The target was a helix-turn-helix transcriptional regulator from Enterobacteriaceae, with the sequence: MNNKKETCYIKAHIERHDITVHVWISASLTEAECSVLELLLKGYNITQISKSRFRSIKTVSFQKYKIYKKLGIHNDITFWVDISLSPYVRIKFSGKDSTFKKCILPCPNYISMQ

The starting nanobody, numbered sequentially rather than by an antibody scheme, was: QVQLQESGGGLVQPGSSLRLSCAASGFDFEDYHMHWVRQAPGKGPEWVSSISWDDDFINYATSVKGRFSISRDNPSKTLYLQMNSLRPEDSAVYYCARGSKYILSDDPSKYKYRGQGTQVTVSS

A model of the two together, with the target as the first chain:
Amino acid sequence: MNNKKETCYIKAHIERHDITVHVWISASLTEAECSVLELLLKGYNITQISKSRFRSIKTVSFQKYKIYKKLGIHNDITFWVDISLSPYVRIKFSGKDSTFKKCILPCPNYISMQ
Amino acid sequence: QVQLQESGGGLVQPGSSLRLSCAASGFDFEDYHMHWVRQAPGKGPEWVSSISWDDDFINYATSVKGRFSISRDNPSKTLYLQMNSLRPEDSAVYYCARGSKYILSDDPSKYKYRGQGTQVTVSS
């Protein structure tokens, strides 16, 4: 029986596609890891995250590695497939048009997944 | 300086309703998850409810689900708890607590800031 529950909740707006992704994560991410994951969901690379968070590239790379290991993400190419199938992650896409949810796998917006 | 000030408590009969308010200042209220915690005499703190910074994710303790409703108004920096169908076991001091920016926790030991509390007494 789980006595205490902690959930990392991320709401990230993806500007390129004018959609919002809601992510609930039951794995034990730190506050810093949650903020890095938000930027990864928005499509930022390590250099952009390093600049945005005022942290070294080495620090961000290690945080990304920890996130990937905790969530079962194998690499950048499989990021969206792996996070979408992760047992620790629930994902919901929403926007102005609810029909967008139907493009989750074959959409050209998944550059790294197609 | 983070400040949280609860109000709206009182002495009521079973089955009554109360609405608690929490005025927040000294931080960017709209960036933080918020929680209600209660503590009865001789007991440890009990988590009651949580609401995400954008109010899209809400959770309740099983003992209050269906009777209590948490809400927030980010422009006025105010957190609310609507308590309906009150029972004697709901009697406690109710505290408003600031959570974190990302992690929603139902463990009151993780909350660094809380107010002074407002007393709710439900007496038959």

All structures and changes in binding described here were predicted by computation, and none has been checked by experiment.

The first trial made the substitution Asp106Tyr in the binder's CDR3, where the aspartate lay against target Lys4 and hydrogen-bonded to the backbone of Lys5. Computed binding went down, and the starting design remained the current lead. The tyrosine rested on target Lys4 and Glu6, but the bonds to Lys5 disappeared, as did the salt bridges from CDR2 to target Lys11. Aromatic packing apparently could not make up for these polar interactions.

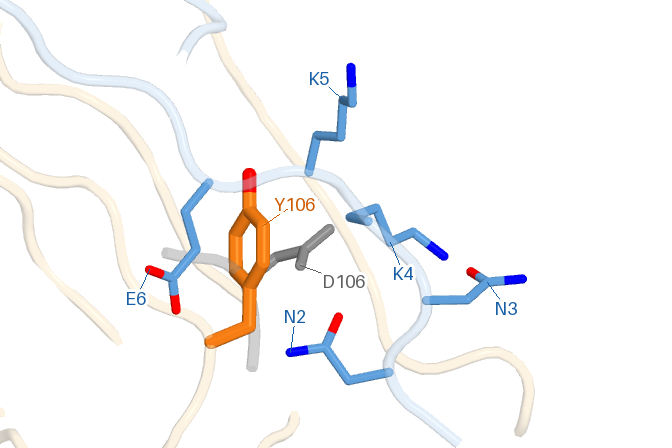
Asp106Tyr beside target Lys4, Lys5 and Glu6, with the old side chain in gray, the new one in orange and target residues in blue. These views use one predicted model apiece and draw its polar contacts as dashes; the text counts only contacts that most of the models share.

Trial 2 combined His33Gly in CDR1 with Trp53Tyr in CDR2. The histidine only grazed target Tyr9, while the tryptophan packed against target Lys11. Computed binding went up, and both substitutions were carried forward. Gly33 made no stable contact and Tyr53 merely brushed Lys11, yet binder Asp56 gained packing with target Tyr9 and Lys11, and binder Phe57 with target Thr7. Smaller side chains may have let CDR2 settle differently, although binder Asp54 lost its hold on Tyr9. Neither substitution could be credited alone.

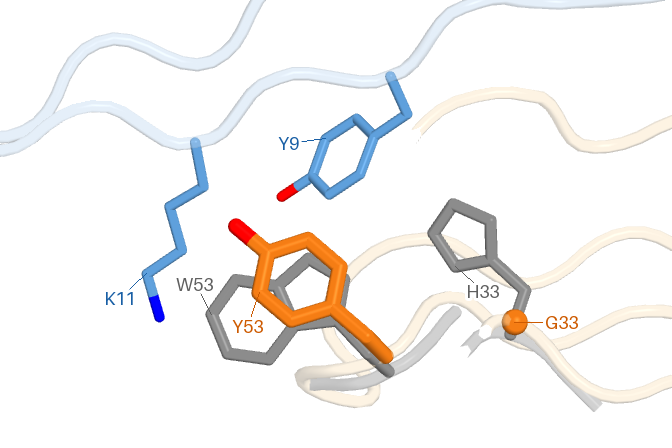
Trp53Tyr and His33Gly, shown with target Tyr9 and Lys11.

In trial 3, Ser105Gly removed a CDR3 side chain that rested against target Glu6. Computed binding fell sharply, and the serine was retained. The variant could not be placed reliably on the target, leaving no contacts to interpret. One possibility was that the serine side chain helped hold the loop in its binding shape.

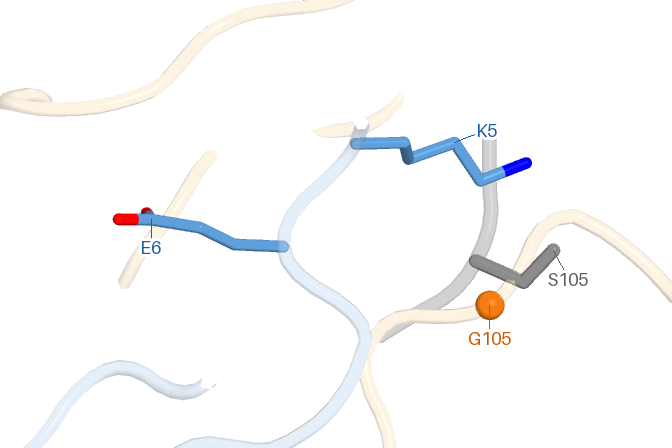
Ser105Gly next to target Lys5 and Glu6.

Trial 4 tested Lys110Arg at a CDR3 position that formed a salt bridge with target Glu6. Computed binding was essentially unchanged, so the current lead kept its lysine. Arginine formed the same bridge, suggesting that either positively charged side chain could serve this glutamate.

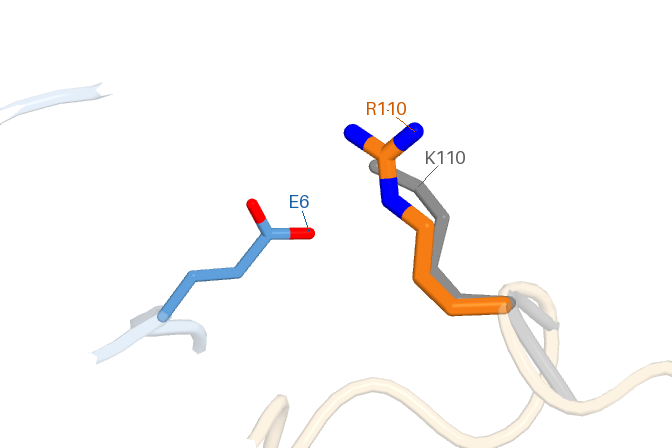
Lys110Arg and target Glu6, with the earlier binder superimposed on the new pose.

Pro108Glu, in trial 5, replaced a CDR3 proline that made only glancing contact with target Lys4. The result was a large drop in computed binding, and the substitution was discarded. The glutamate found no lasting partner. Elsewhere, binder Asp106 gained a salt bridge to target Lys5, but binder Phe57, Tyr102 and Ile103 each lost some packing. Because proline restricts the backbone, its value probably lay in shaping the loop.

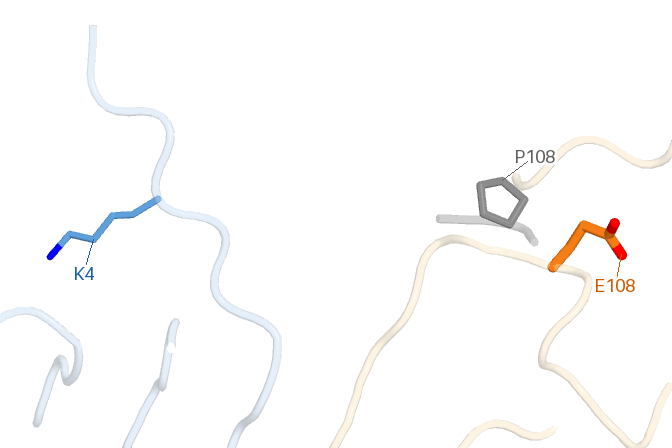
Pro108Glu near target Lys4.

Trial 6 paired Ile103Leu with Asp106Tyr in CDR3. The isoleucine sat among target Glu6, Thr30, Glu31 and Cys34, and the aspartate engaged target Lys4 and Lys5. Computed binding went down, and neither was adopted. Leucine exchanged contact with Glu6 for target Cys8, while tyrosine kept the main-chain bond to Lys5 and added a hydrogen bond to target Thr7. The flanking binder residues Ser105 and Asp107 lost their packing, perhaps displaced by the ring. Since Asp106Tyr had already been unfavorable alone, the leucine's effect remained unclear.

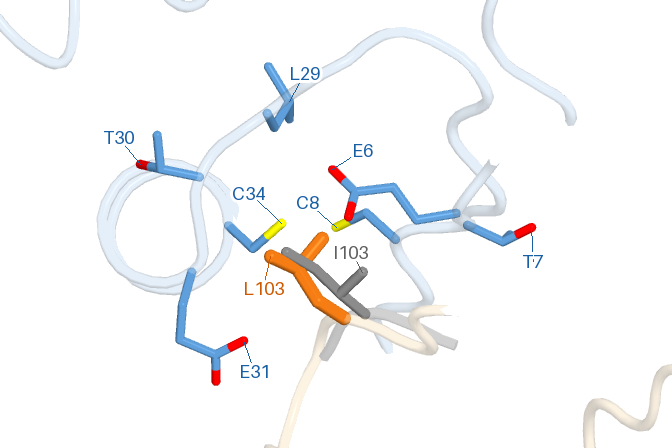
Ile103Leu among target Glu6, Cys8, Thr30, Glu31 and Cys34.

Trial 7 introduced Asp28Thr in CDR1, at a residue with no persistent target contact. Computed binding rose, and the variant became the current lead. The threonine also stayed clear of the target, but binder Tyr53 now packed against target Tyr9 and hydrogen-bonded to the backbone of Lys11, and binder Asp54 regained its hydrogen bond to Tyr9. The benefit may have come through this better seating of CDR2, though the contacts did not reveal how position 28 would cause it.

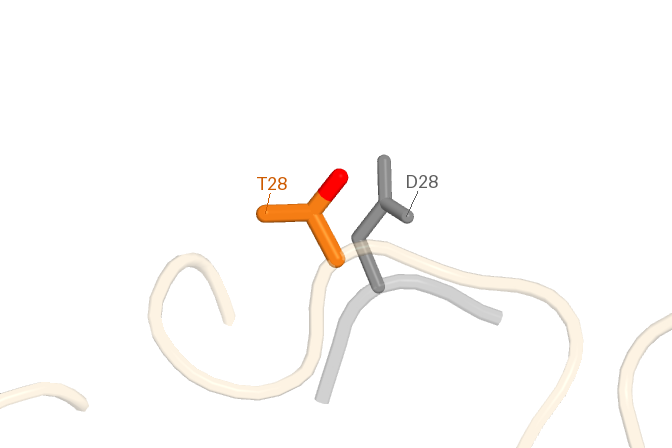
Asp28Thr, with no target residue near enough to be drawn.

In trial 8, Leu104Ser altered a CDR3 residue whose main chain was hydrogen-bonded to that of target Thr7. Computed binding went down steeply, and leucine stayed. No dependable model of the complex emerged. Serine can in principle make the same backbone bond, so the leucine's hydrophobic bulk may have supported the conformation that presented it.

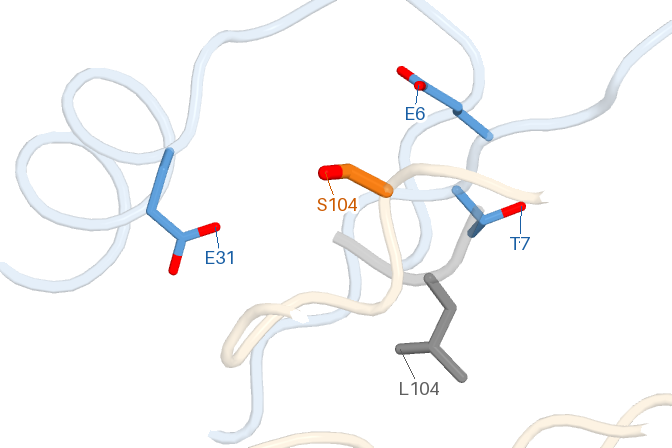
Leu104Ser overlaid on the earlier design's pose, with target Glu6, Thr7 and Glu31.

Trial 9 examined Phe57Arg in CDR2, where the phenyl ring lay across target Thr7, Tyr9 and Trp24. This brought computed binding far down and was rejected. Arginine only skimmed Thr7, while binder Ser52 lost its packing and binder Tyr53 and Asp54 lost their hydrogen bonds to the target. A flexible, charged side chain seemed a poor match for this largely aromatic strand surface.

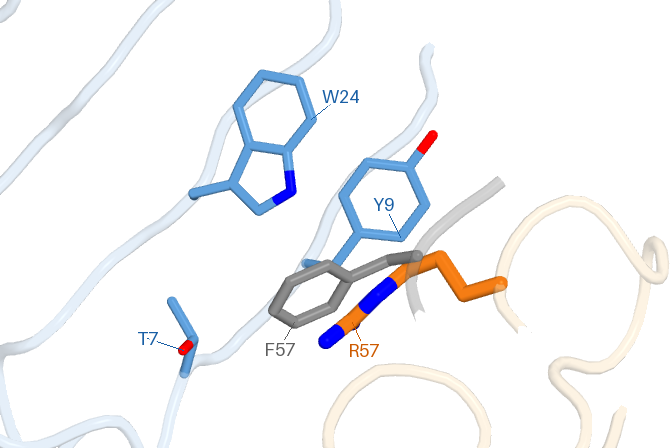
Phe57Arg with target Thr7, Tyr9 and Trp24.

Asp106Asn and Asp107Ser were made together in trial 10. Both CDR3 aspartates lay against target Lys4, and Asp106 also bonded to the backbone of target Lys5. Computed binding dropped markedly, so both aspartates were kept. Asn106 was left with marginal contact to target Asn2, and Ser107 had no stable partner. Removing negative charge beside the lysines plausibly released this part of the loop, although the share due to each substitution was unknown.

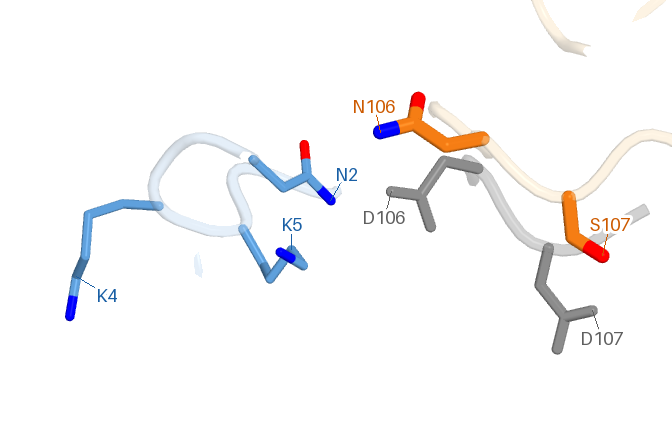
Asp106Asn and Asp107Ser with target Asn2, Lys4 and Lys5.

Trial 11 joined Tyr53Phe to Leu104Ser. The tyrosine contacted target Tyr9 and hydrogen-bonded to the Lys11 backbone, while the leucine paired its main chain with target Thr7. Computed binding went down by a wide margin, and the current lead stood. The model gave no trustworthy binding arrangement. Leu104Ser alone had done the same, so the trial said little about phenylalanine at position 53.

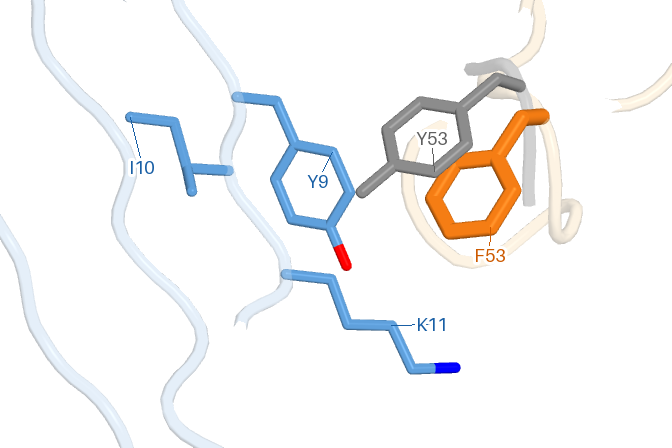
Tyr53Phe superimposed on the earlier design's pose, beside target Tyr9, Ile10 and Lys11.

Trial 12 made the single substitution Tyr53Val, at the same contact with target Tyr9 and the Lys11 backbone. Computed binding declined, and tyrosine was retained. Valine still touched Tyr9, but the hydrogen bond was gone, along with the salt bridge from binder Asp56 to Lys11 and the packing of binder Phe57 on Tyr9. A short, nonpolar side chain appeared to fill only part of the tyrosine's role.

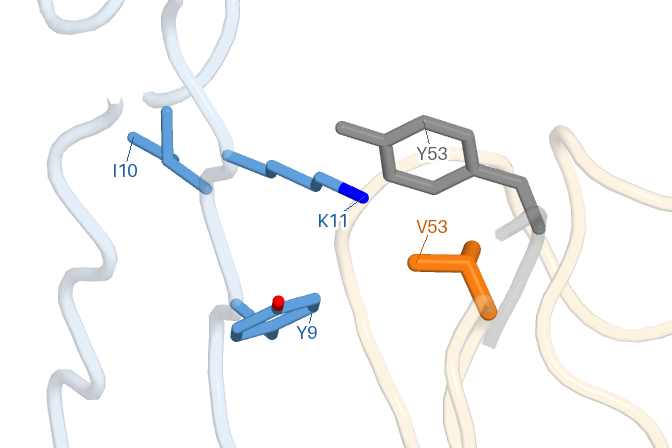
Tyr53Val alongside target Tyr9, Ile10 and Lys11.

With Ser105Ala, trial 13 returned to the CDR3 serine that lay against target Glu6. A steep fall in computed binding followed, and the substitution was dropped. As with glycine, no reliable complex was obtained. Alanine lacks glycine's unusual flexibility, so their shared lack of a hydroxyl was the likelier cause, perhaps through an effect on the loop's own structure.

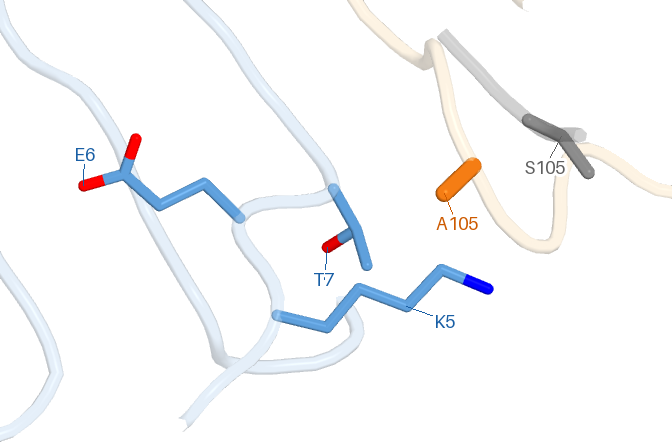
Ser105Ala with target Lys5, Glu6 and Thr7.

In trial 14, Leu104Gly removed the side chain from the residue that paired with the backbone of target Thr7. Computed binding went far down, leaving the current lead in place. The binder's position on the target was again uncertain. Together with the serine result, this suggested that the backbone pairing relied on a substantial hydrophobic side chain.

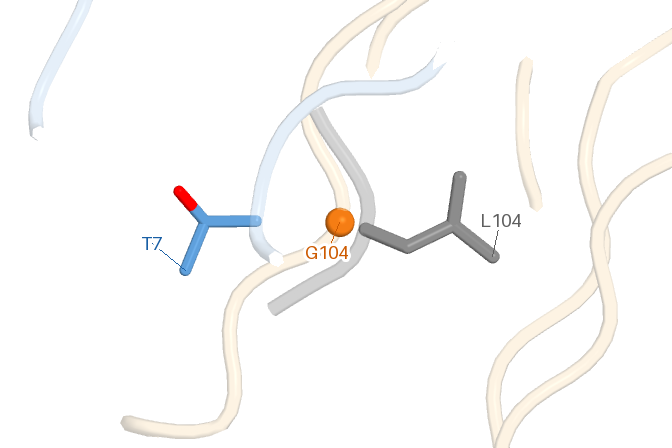
Leu104Gly opposite target Thr7.

Trial 15 placed a larger aromatic ring, through Phe57Trp, at the CDR2 position covering target Thr7, Tyr9 and Trp24. Computed binding went down, though less than with arginine, and phenylalanine stayed. Tryptophan kept contact with Thr7 and Trp24 but not Tyr9. Binder Tyr53 also lost its hydrogen bond and binder Asp54 its packing, so the bulkier ring probably shifted the neighboring residues.

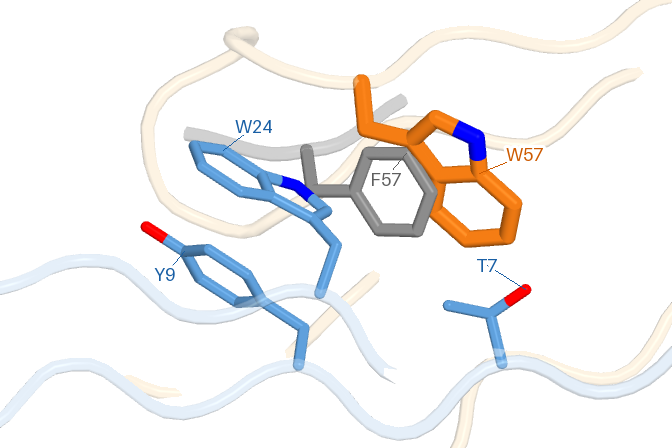
Phe57Trp beside target Thr7, Tyr9 and Trp24.

Trial 16 combined Tyr102Leu and Asp106Tyr in CDR3. Tyr102 paired its backbone with target Tyr9, lay against Ile10 and the helical residues Glu31, Cys34, Ser35 and Glu38, and hydrogen-bonded to Glu31 and Glu38. Asp106 held target Lys4 and Lys5. Computed binding fell heavily, and the pair was set aside. No convincing bound arrangement was found. The loss exceeded that from Asp106Tyr alone, hinting that leucine could not replace the ring and hydroxyl of Tyr102, but that comparison involved a different parent design.

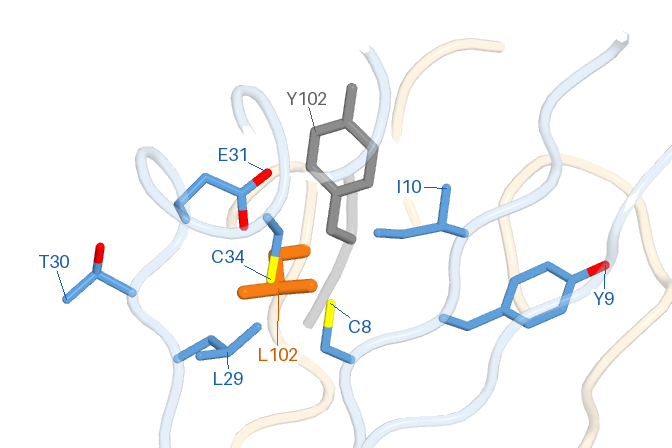
Tyr102Leu placed on the earlier design's pose, with target Tyr9, Ile10, Glu31 and Cys34.

In trial 17, Asp56Glu lengthened a CDR2 side chain that touched target Tyr9 and formed a salt bridge with target Lys11. Computed binding went up, and the substitution entered the current lead. Glutamate preserved the bridge but gave up the Tyr9 contact, and binder Ser100 lost its packing against target Glu31. The longer reach may have allowed a less strained bridge, although no new contact accounted for the gain.

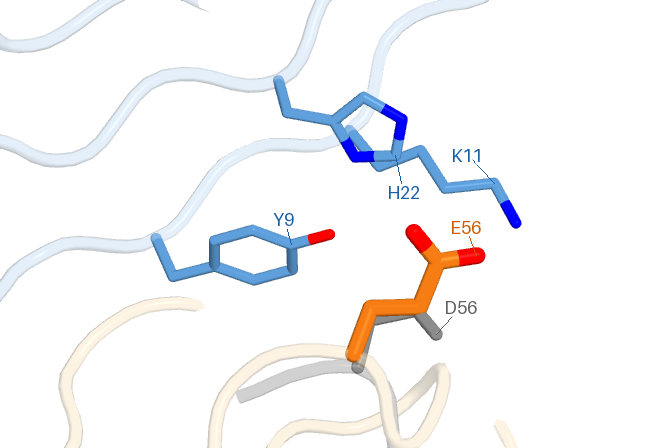
Asp56Glu with target Tyr9, Lys11 and His22.

Trial 18 coupled Ser52Phe in CDR2 with Asp106Tyr. The serine sat against target Tyr9, and the aspartate against target Lys4 and Lys5. Computed binding went down sharply, and neither was kept. Phe52 made no lasting contact, Tyr106 touched only Lys4, and the hydrogen bonds from binder Tyr53 and Asp54 to the target were lost. The new rings may have disturbed both loops at once, but their effects were not separated.

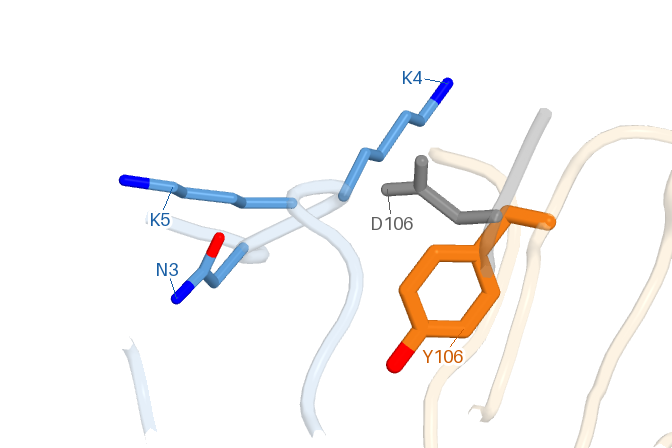
Asp106Tyr near target Asn3, Lys4 and Lys5.

Trial 19 made Asp55Gly at a CDR2 residue that had no regular contact with the target. Computed binding rose, and the glycine was adopted. It did not engage the target either, and the unchanged contacts offered no explanation. Glycine might have eased a turn in the loop or reduced repulsion among the binder's adjacent acidic residues.

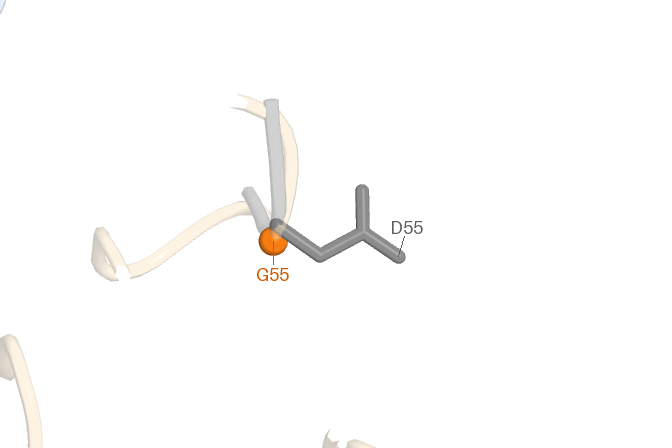
Asp55Gly, with no target residue close enough to show.

The best design overall carried Asp28Thr, His33Gly, Trp53Tyr, Asp55Gly and Asp56Glu. Its computed binding was far above that of the starting nanobody, and its interface was predicted with confidence.

Its sequence was: QVQLQESGGGLVQPGSSLRLSCAASGFTFEDYGMHWVRQAPGKGPEWVSSISYDGEFINYATSVKGRFSISRDNPSKTLYLQMNSLRPEDSAVYYCARGSKYILSDDPSKYKYRGQGTQVTVSS

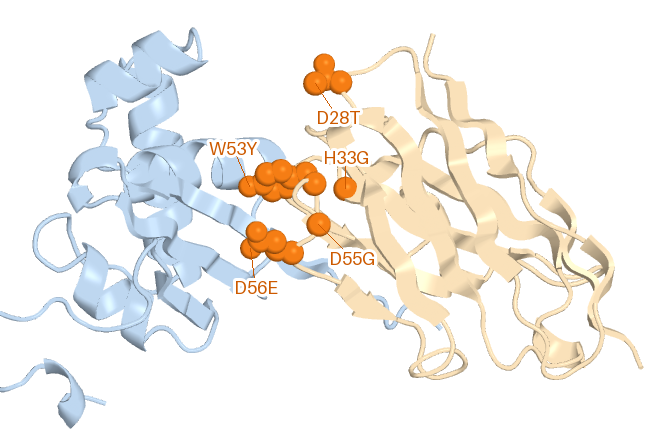
The final complex, with the target in pale blue, the binder in pale orange and side chains that differ from the start as orange spheres.

Taken together, the predictions favored a binder whose CDR3 ran along the target's N-terminal segment, with binder Tyr102, Leu104 and Asp106 making backbone hydrogen bonds to target Tyr9, Thr7 and Lys5, respectively. Binder Tyr102 and Ile103 also covered the adjacent helix, although neither was varied alone. The preferred loop had hydrophobic leucine at 104, the serine hydroxyl at 105, acidic residues at 106 and 107 beside the target's lysines, and proline at 108. Either lysine or arginine at 110 could pair with target Glu6.

In CDR2, the predictions favored phenylalanine at 57 over target Thr7, Tyr9 and Trp24, a hydrogen-bonding tyrosine at 53, and acidic residues at 54 and 56 facing target Lys11, with glutamate preferred at 56. Away from direct contact, they favored threonine at 28 and glycine at 55 over aspartate. They argued against trimming the side chains at 104 or 105, putting glutamate at 108, placing tyrosine at 106, and using a charged or larger residue at 57. Less certainly, they also disfavored added bulk at 52.